The site on this methyl-accepting chemotaxis protein from Methanocella poses a problem of mixed chemistry. Hydrophobic side chains lie among lysines and arginines, across both helices and loops, so a binder has to cover greasy surface while accommodating the charges beside it. All structures here are predicted, and every effect on binding is a computational judgment of the modelled interface, not a measurement.

Target sequence: MKDEYRSCNPGISLEGPLSEEERKTLERKLVKTLNWIGVKIPQEVELKGKKVPLKEVMWDLMSKKECFTEEEKKILYDLEYALERKLKEDIKDVGTDEDKAEVLGHYCEAMGLMRAIVSLKAMVETDRCHDDRQKLSRRITDRRKVEAENWLGFLKRIDIY

Starting minibinder, 83 residues: SNYEDSIDVEEMEEIIKEVEELFKKLDLKDEDVRDLKEDFEGVKEDFEKYKDSDDPSDRFDLYFVQKDLKAVLELAQLFLAQQ

The predicted pose of the binder on its target:
Amino acid sequence: MKDEYRSCNPGISLEGPLSEEERKTLERKLVKTLNWIGVKIPQEVELKGKKVPLKEVMWDLMSKKECFTEEEKKILYDLEYALERKLKEDIKDVGTDEDKAEVLGHYCEAMGLMRAIVSLKAMVETDRCHDDRQKLSRRITDRRKVEAENWLGFLKRIDIY
Amino acid sequence: SNYEDSIDVEEMEEIIKEVEELFKKLDLKDEDVRDLKEDFEGVKEDFEKYKDSDDPSDRFDLYFVQKDLKAVLELAQLFLAQQ
Repeated sequence: MKDEYRSCNPGISLEGPLSEEERKTLERKLVKTLNWIGVKIPQEVELKGKKVPLKEVMWDLMSKKECFTEEEKKILYDLEYALERKLKEDIKDVGTDEDKAEVLGHYCEAMGLMRAIVSLKAMVETDRCHDDRQKLSRRITDRRKVEAENWLGFLKRIDIY
Repeated sequence: SNYEDSIDVEEMEEIIKEVEELFKKLDLKDEDVRDLKEDFEGVKEDFEKYKDSDDPSDRFDLYFVQKDLKAVLELAQLFLAQQ
């Protein structure tokens, strides 16, 4: 149990019943998800009753050396949409479930799904087809820059910096 | 040929050393600095766990460890500049 939640760092006691103060802490951390450092993307996720091997799918997409075809872009958009719906369900369950272990499970999955969604968005934003050699170098660099800029921009908007 | 081209263990080791030097200069009385250091120690633990693994799931996680180390470095540099 305790090792399950290390990577999502819930900031509440793992023992005892869930207090409303603890629930508010988790809800605040979900909104403040400013720092995904150390958060793991789930190995698999259940989407519409099917277990999707999320890490494997994302790794295949991330390893592509060529431009995404229109079909691959559609797969990316469909996956992102499905993950966003699952994220909303997890956030709702954090706010409404009574069992602490279930709430923590939904919280940690929500954290990992947010990281997955941000990564998928960055892949689409940096996918510009040009010179293949130049494109590969640019894609890696642009993805890193977009993720860092989105992170810093978010921090500035909420007055942390 | 693919995801292997993006994982660079030697780069990660260099980043870790650089971040460790930055924390010697950072003011640990600042809560944000302490929080970043806790994140860094967790990511460093994950690096040691995954750096030599051939398991595909561990390689996926190591790719994100690399991104996390770069983020820690950038944030530590930002905090130092603000001191």

The starting design is the first lead. Its helix 4 sets Phe60, Tyr63 and Phe64 around target Met62, and pairs Asp61 with target Lys55 and Asp68 with target Arg115. Helix 3 runs past target Ile37 and Lys40, while Tyr3 of helix 1 rests on target Trp59. Every mutation below is in the binder.

Step 1. Carrying Gln77→Glu, the binder is predicted to bind about as well as the current lead. This helix 4 position makes no lasting contact as either amide or acid, so the new charge has no partner on the target. The mutation is not kept.

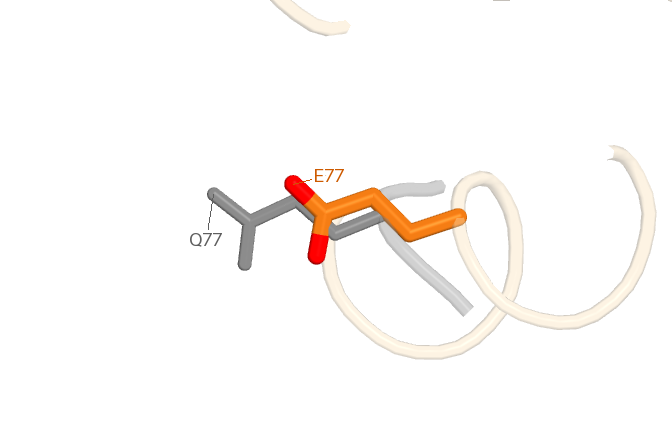
Gln77→Glu, with the old side chain gray and the new one orange; target residues, blue in the close-ups, are too distant to appear here. Dashes in these pictures mark polar contacts in a single prediction; only those that persist from model to model count as bonds in the text.

Step 2. Phe79→Gln, applied to the current lead, yields an equivalent binder in the prediction. Neither the ring nor the polar amide engages the target steadily from this spot late in helix 4, which probably explains the indifference. The lead stands.

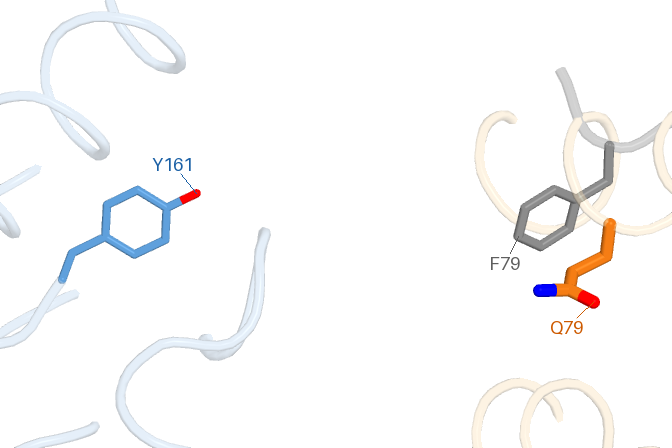
Phe79→Gln, shown with target Tyr161.

Step 3. Grafting Asp5→Ser + Asp61→Tyr + Lys67→Asn onto the current lead leaves its computed grip about the same. Tyr61 replaces the salt bridge to target Lys55 with a hydrogen bond and lies against target Lys40 and Lys55. Asn67 gives up a salt bridge to target Glu147, and Ser5 loses a faint touch on target Lys65. Elsewhere, binder Asp39 pairs with target Lys32, and binder Phe60 leaves target Ile41. Gains and losses may cancel, and none of the mutations is kept.

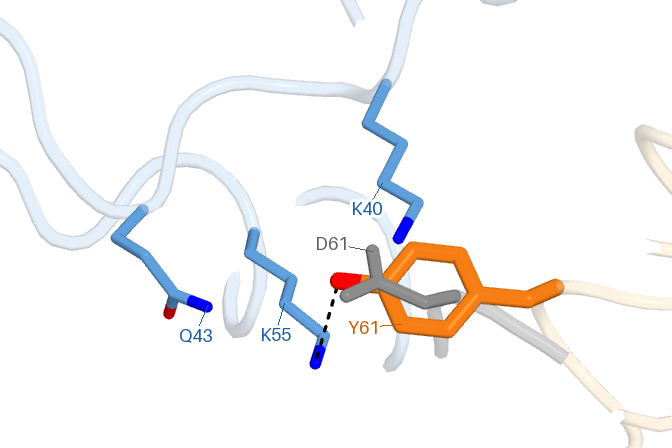
Asp61→Tyr, with target Lys40, Gln43 and Lys55.

Step 4. With Tyr3→Phe + Asp39→Met + Leu78→Ala, predicted binding is essentially unchanged from the current lead. Phe3 stays on target Trp59 and Ser63 and adds packing and a backbone hydrogen bond with target Met62. On helix 3, Met39 reaches beyond target Ile37 to Leu34 and Asn35, and binder Asp32 gains a salt bridge to target Lys32. Position 78 stays out of contact. The added contacts bring no evident benefit, so the lead remains.

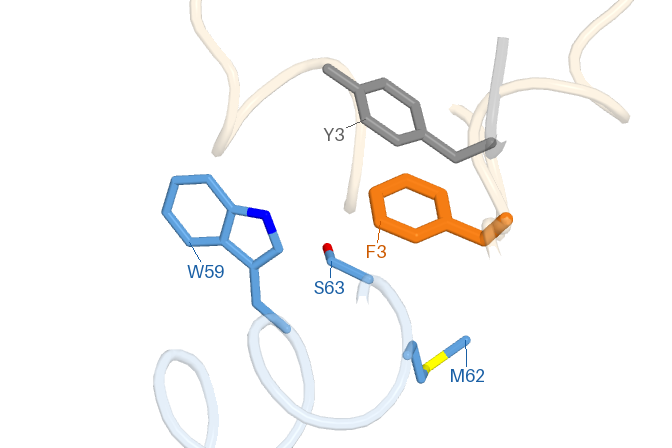
Tyr3→Phe beside target Trp59, Met62 and Ser63, with the old binder laid onto the new pose.

Step 5. Asp61→Thr + Gln82→Ile yields a binder predicted to be looser than the current lead, and is dropped. Position 82 is off the interface either way. The short, neutral Thr61 no longer holds target Lys55, and binder Ser57 loses its hydrogen bond to the same lysine. Since Tyr61 is tolerated in step 3, the likely need is for some contact with that lysine, whether or not through a charge.

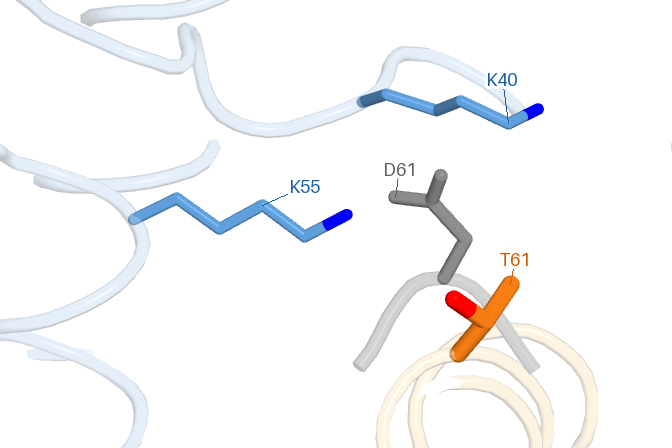
Asp61→Thr, with target Lys40 and Lys55.

Step 6. Grafting Asp39→Asn + Lys49→Glu onto the current lead greatly improves its modelled grip. Both sit on helix 3. Asp39 only leans on target Ile37, whereas Asn39 also hydrogen bonds to target Asn9 and the backbone of target Leu34, plausibly because an amide can donate hydrogen bonds and a carboxylate cannot. Glu49 has no steady partner, but it removes a positive charge from beside target Arg6 and Lys40. Binder Asp32 also engages target Lys32 and Leu34, while binder Lys67 loses target Glu147. The credit cannot be divided between the mutations, and both enter the new lead.

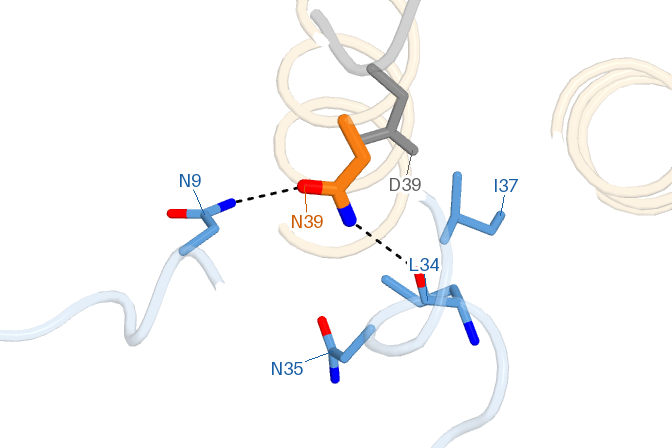
Asp39→Asn among target Asn9, Leu34, Asn35 and Ile37.

Step 7. Carrying Leu36→Met + Ser57→Thr + Leu75→Ile, the binder falls below the current lead in predicted binding. Met36 on helix 3 settles against target Leu34, Ile75 on helix 4 keeps its contact with that leucine, and Thr57 only grazes target Lys55. Binder Ala71, however, comes off target Ile37. Reshaped side chains may disturb the fit along this hydrophobic stretch, though no single cause is isolated. The set is discarded.

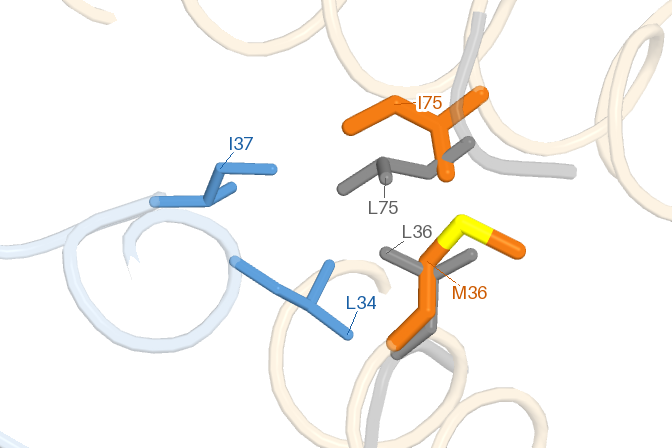
Leu75→Ile and Leu36→Met, with target Leu34 and Ile37.

Step 8. Tyr3→Phe, applied alone, yields a binder computed to match the current lead. Removing the hydroxyl goes with the loss of a hydrogen bond to target Trp59, but the ring still covers target Trp59, Met62 and Ser63, and a backbone hydrogen bond forms with that methionine. The ring appears to matter more than the hydroxyl. Tyr3 stays.

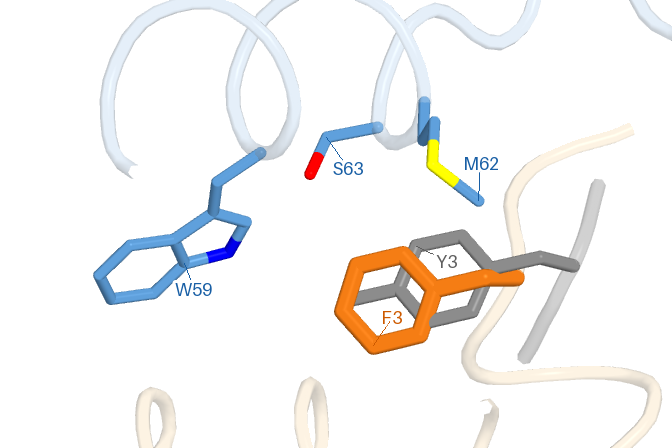
Tyr3→Phe, with target Trp59, Met62 and Ser63.

Step 9. Adding Ser57→Lys to the current lead improves its predicted hold on the target. Near the start of helix 4, Ser57 skims target Lys55 and Trp59, and Lys57 skims only the tryptophan, so the contacts do not explain the gain. Longer-range attraction to target Glu56 is possible, but no salt bridge appears in this model. Lys57 is carried forward.

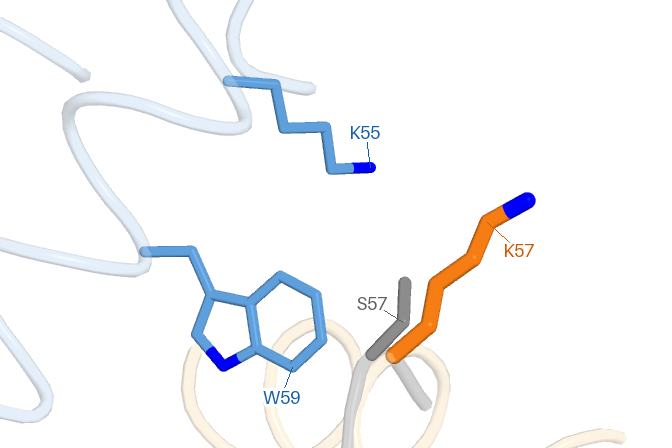
Ser57→Lys, with target Lys55 and Trp59.

Step 10. Bearing Tyr3→Phe + Asp68→Glu, the binder is predicted to bind far more weakly than the current lead. Phe3 keeps the ring packing without the hydrogen bond to target Trp59. Glu68 retains the hydrogen bond to the target Gly38 backbone, the salt bridge to target Arg115 and the contact with target Ile37, but now also presses against the glycine and arginine. Its extra methylene may crowd a space that aspartate already fills. Neither mutation is kept.

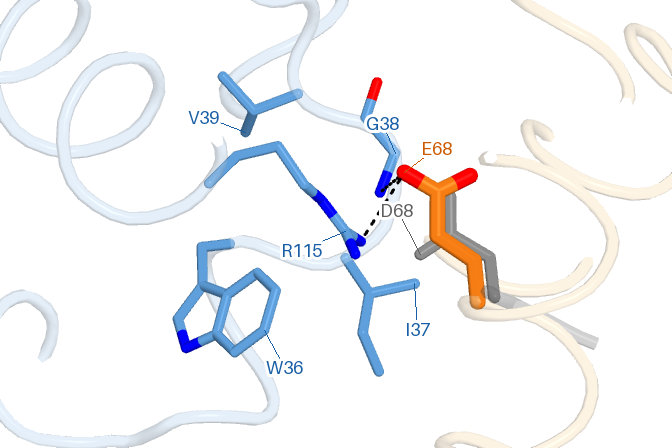
Asp68→Glu, with target Trp36, Ile37, Gly38, Val39 and Arg115.

Step 11. Tyr3→Phe by itself, on the lead that now contains Lys57, yields about the same computed binding and is not adopted. The ring again lies on target Trp59, Met62 and Ser63, exchanging the hydrogen bond to the tryptophan for a backbone one to the methionine. This points to Glu68, alone or in combination with Phe3, as the source of the large loss in step 10.

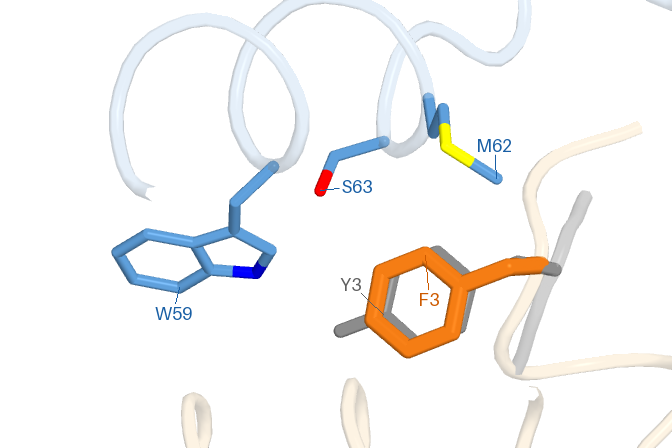
Tyr3→Phe, seen against target Trp59, Met62 and Ser63.

Step 12. Grafting Phe60→Leu + Phe64→Tyr onto the current lead sharply loosens its predicted grip. The smaller Leu60 keeps target Trp59 and Met62 but loses target Lys55 and Met58. Tyr64 keeps target Ile41 and Arg115 and hydrogen bonds to target Ser119, yet leaves target Met62. Thinner hydrophobic cover from helix 4 probably outweighs the new bond and the contacts that helix 3 gains with target Lys29 and Asn9. Either mutation could be responsible, and both are dropped.

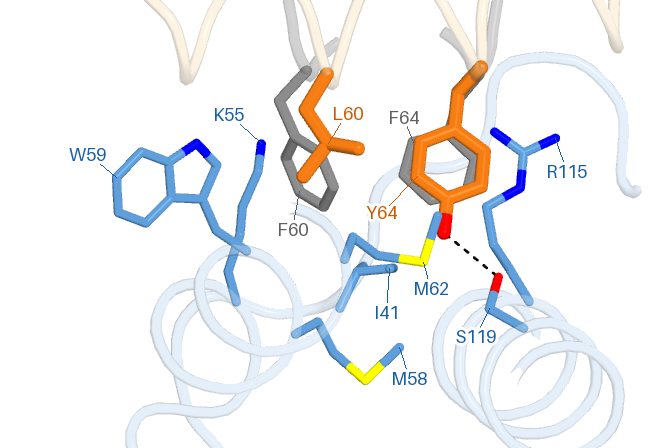
Phe60→Leu and Phe64→Tyr, with target Ile41, Lys55, Met58, Trp59, Met62, Arg115 and Ser119.

Step 13. Carrying Glu10→Pro + Asp61→Glu + Ala71→Lys, the binder improves on the current lead in modelled binding. Pro10 in helix 2, like the glutamate before it, makes no stable target contact. Glu61 preserves the salt bridge to target Lys55, and Lys71 lies on target Ile37 as alanine does, presumably through its aliphatic stem. Binder Lys57 now forms a salt bridge with target Glu56. Complementing two adjacent target charges may account for the gain, but no mutation is tested separately. All three pass into the lead.

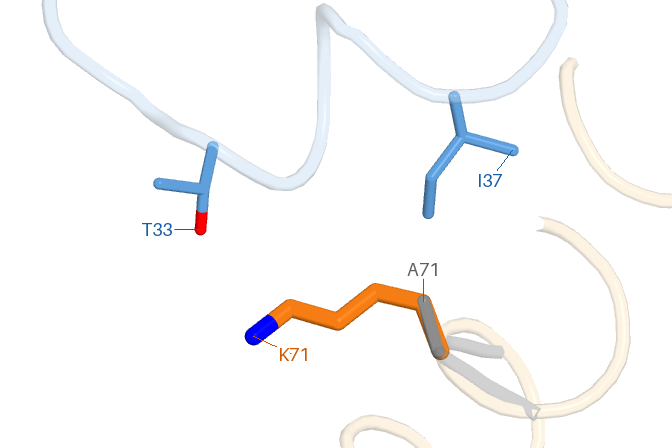
Ala71→Lys, with target Thr33 and Ile37.

Step 14. Asp32→Ile + Leu36→Phe, applied to helix 3 of the current lead, yields a much looser binder in the prediction. Binder Ile32 cannot keep the salt bridge to target Lys32 and scarcely reaches target Leu34. The bulky Phe36 moves onto target Ile37, while binder Lys71 comes off it. Lost charge pairing, rearranged packing or both may be to blame, and new contacts from binder Val43, Tyr50 and Phe79 do not compensate. The lead is retained.

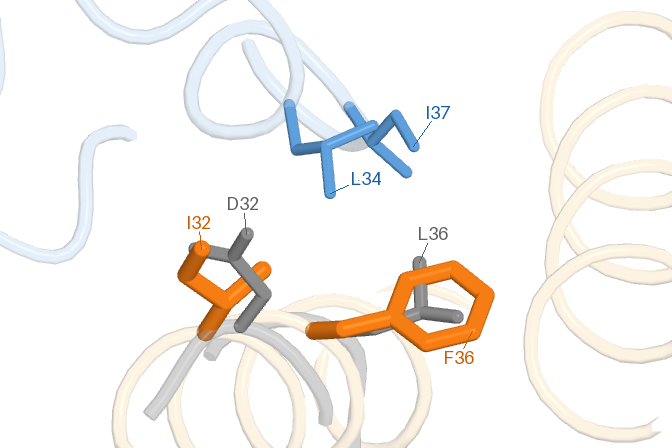
Asp32→Ile and Leu36→Phe near target Leu34 and Ile37, with the old binder laid onto the new pose.

Step 15. Placing Asn2→Phe on the current lead leaves its expected grip about where it is. Near the binder's N-terminus, Asn2 only brushes the target, whereas Phe2 lies against target Met62, Ala122 and Met123 and forms a backbone hydrogen bond with target Met62. The contacts do not show why this extra cover earns nothing. Asn2 stays.

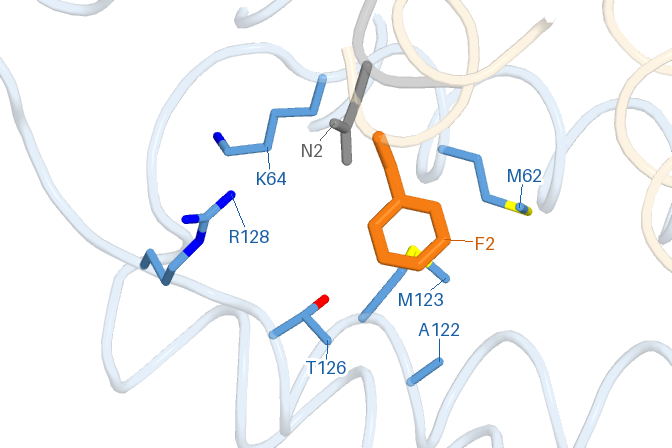
Asn2→Phe, with target Met62, Lys64, Ala122, Met123, Thr126 and Arg128.

Step 16. With Tyr63→Glu, the binder is impaired in predicted binding relative to the current lead. The tyrosine on helix 4 rests against target Met62, while glutamate finds no lasting partner, and binder Tyr3 loses its hydrogen bond to target Trp59. A carboxylate is probably a poor substitute for a ring beside a nonpolar methionine. Tyr63 is retained.

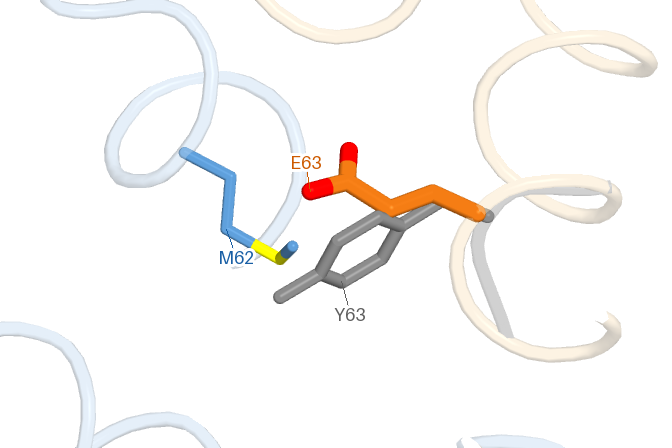
Tyr63→Glu, with target Met62.

Step 17. Ser1→Asn + Asn39→Asp + Glu61→Asp yields a binder computed to be far looser than the current lead. Asn1 has a weaker touch on target Ser63, and Asp61 still pairs with target Lys55. Asp39 keeps target Ile37 but loses the hydrogen bonds to target Asn9 and the Leu34 backbone. Gains elsewhere, including a salt bridge from binder Asp46 to target Arg6, fall short. Read with step 6, this makes the lost amide the leading suspect, though it is not isolated. The set is dropped.

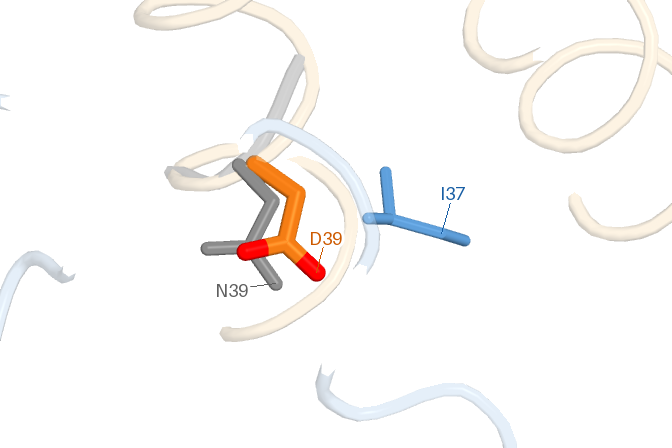
Asn39→Asp beside target Ile37, with the old binder laid onto the new pose.

Step 18. Grafting Leu36→Ile + Glu45→Met onto the current lead loosens its modelled grip. On helix 3, Ile36 turns light touches on target Leu34 and Ile37 into firmer contact with the leucine alone, and position 45 stays at the edge of target Arg6. The contacts give no clear cause. A β-branched residue may suit the helix less well, or removing an acid near the arginine may cost some attraction. Neither mutation is kept.

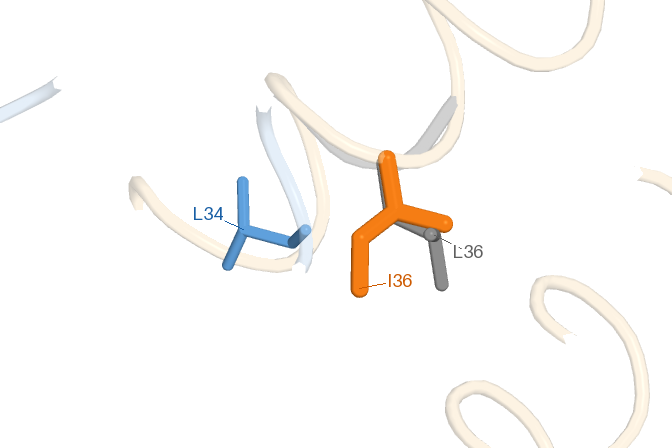
Leu36→Ile beside target Leu34, with the old binder laid onto the new pose.

The best design overall is the lead from step 13, carrying Glu10→Pro + Asp39→Asn + Lys49→Glu + Ser57→Lys + Asp61→Glu + Ala71→Lys. It is predicted to bind far better than the start, and its interface is modelled with confidence.

Final sequence: SNYEDSIDVPEMEEIIKEVEELFKKLDLKDEDVRDLKENFEGVKEDFEEYKDSDDPKDRFELYFVQKDLKKVLELAQLFLAQQ

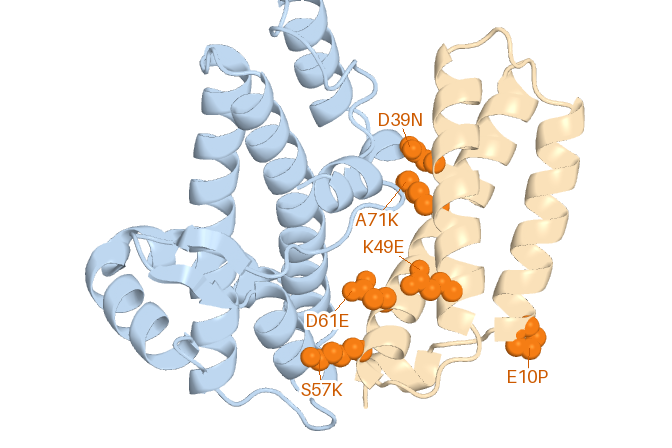
The whole final complex, with the target pale blue, the binder pale orange and the side chains that differ from the start as orange spheres.

For this target, the predictions favor an aromatic center on helix 4: binder Phe60, Tyr63 and Phe64 together covering target Ile41, Met58, Trp59 and Met62, supported by tyrosine or phenylalanine at binder position 3. Around it they favor matched charges, with binder Lys57 at target Glu56, binder Asp32 at target Lys32, and the short Asp68 between target Arg115 and the Gly38 backbone. Binder position 61 does best when it engages target Lys55, as glutamate does in the final design. Along target Leu34 and Ile37, the preferred arrangement has a hydrogen-bonding asparagine at binder position 39, leucine at 36, and aliphatic contact from binder Lys71, Val72 and Leu75, with no positive charge at binder position 49 to face target Arg6 and Lys40.

The predictions disfavor an acid at binder position 63 and a longer acid at 68. Less certainly, because the mutations come in groups, they also disfavor altering the Phe60 and Phe64 pair, returning Asn39 to aspartate, reshaping Leu36, or leaving target Lys32 or Lys55 without a partner. Extra contact at the binder's N-terminus and isolated changes away from the interface bring no predicted gain.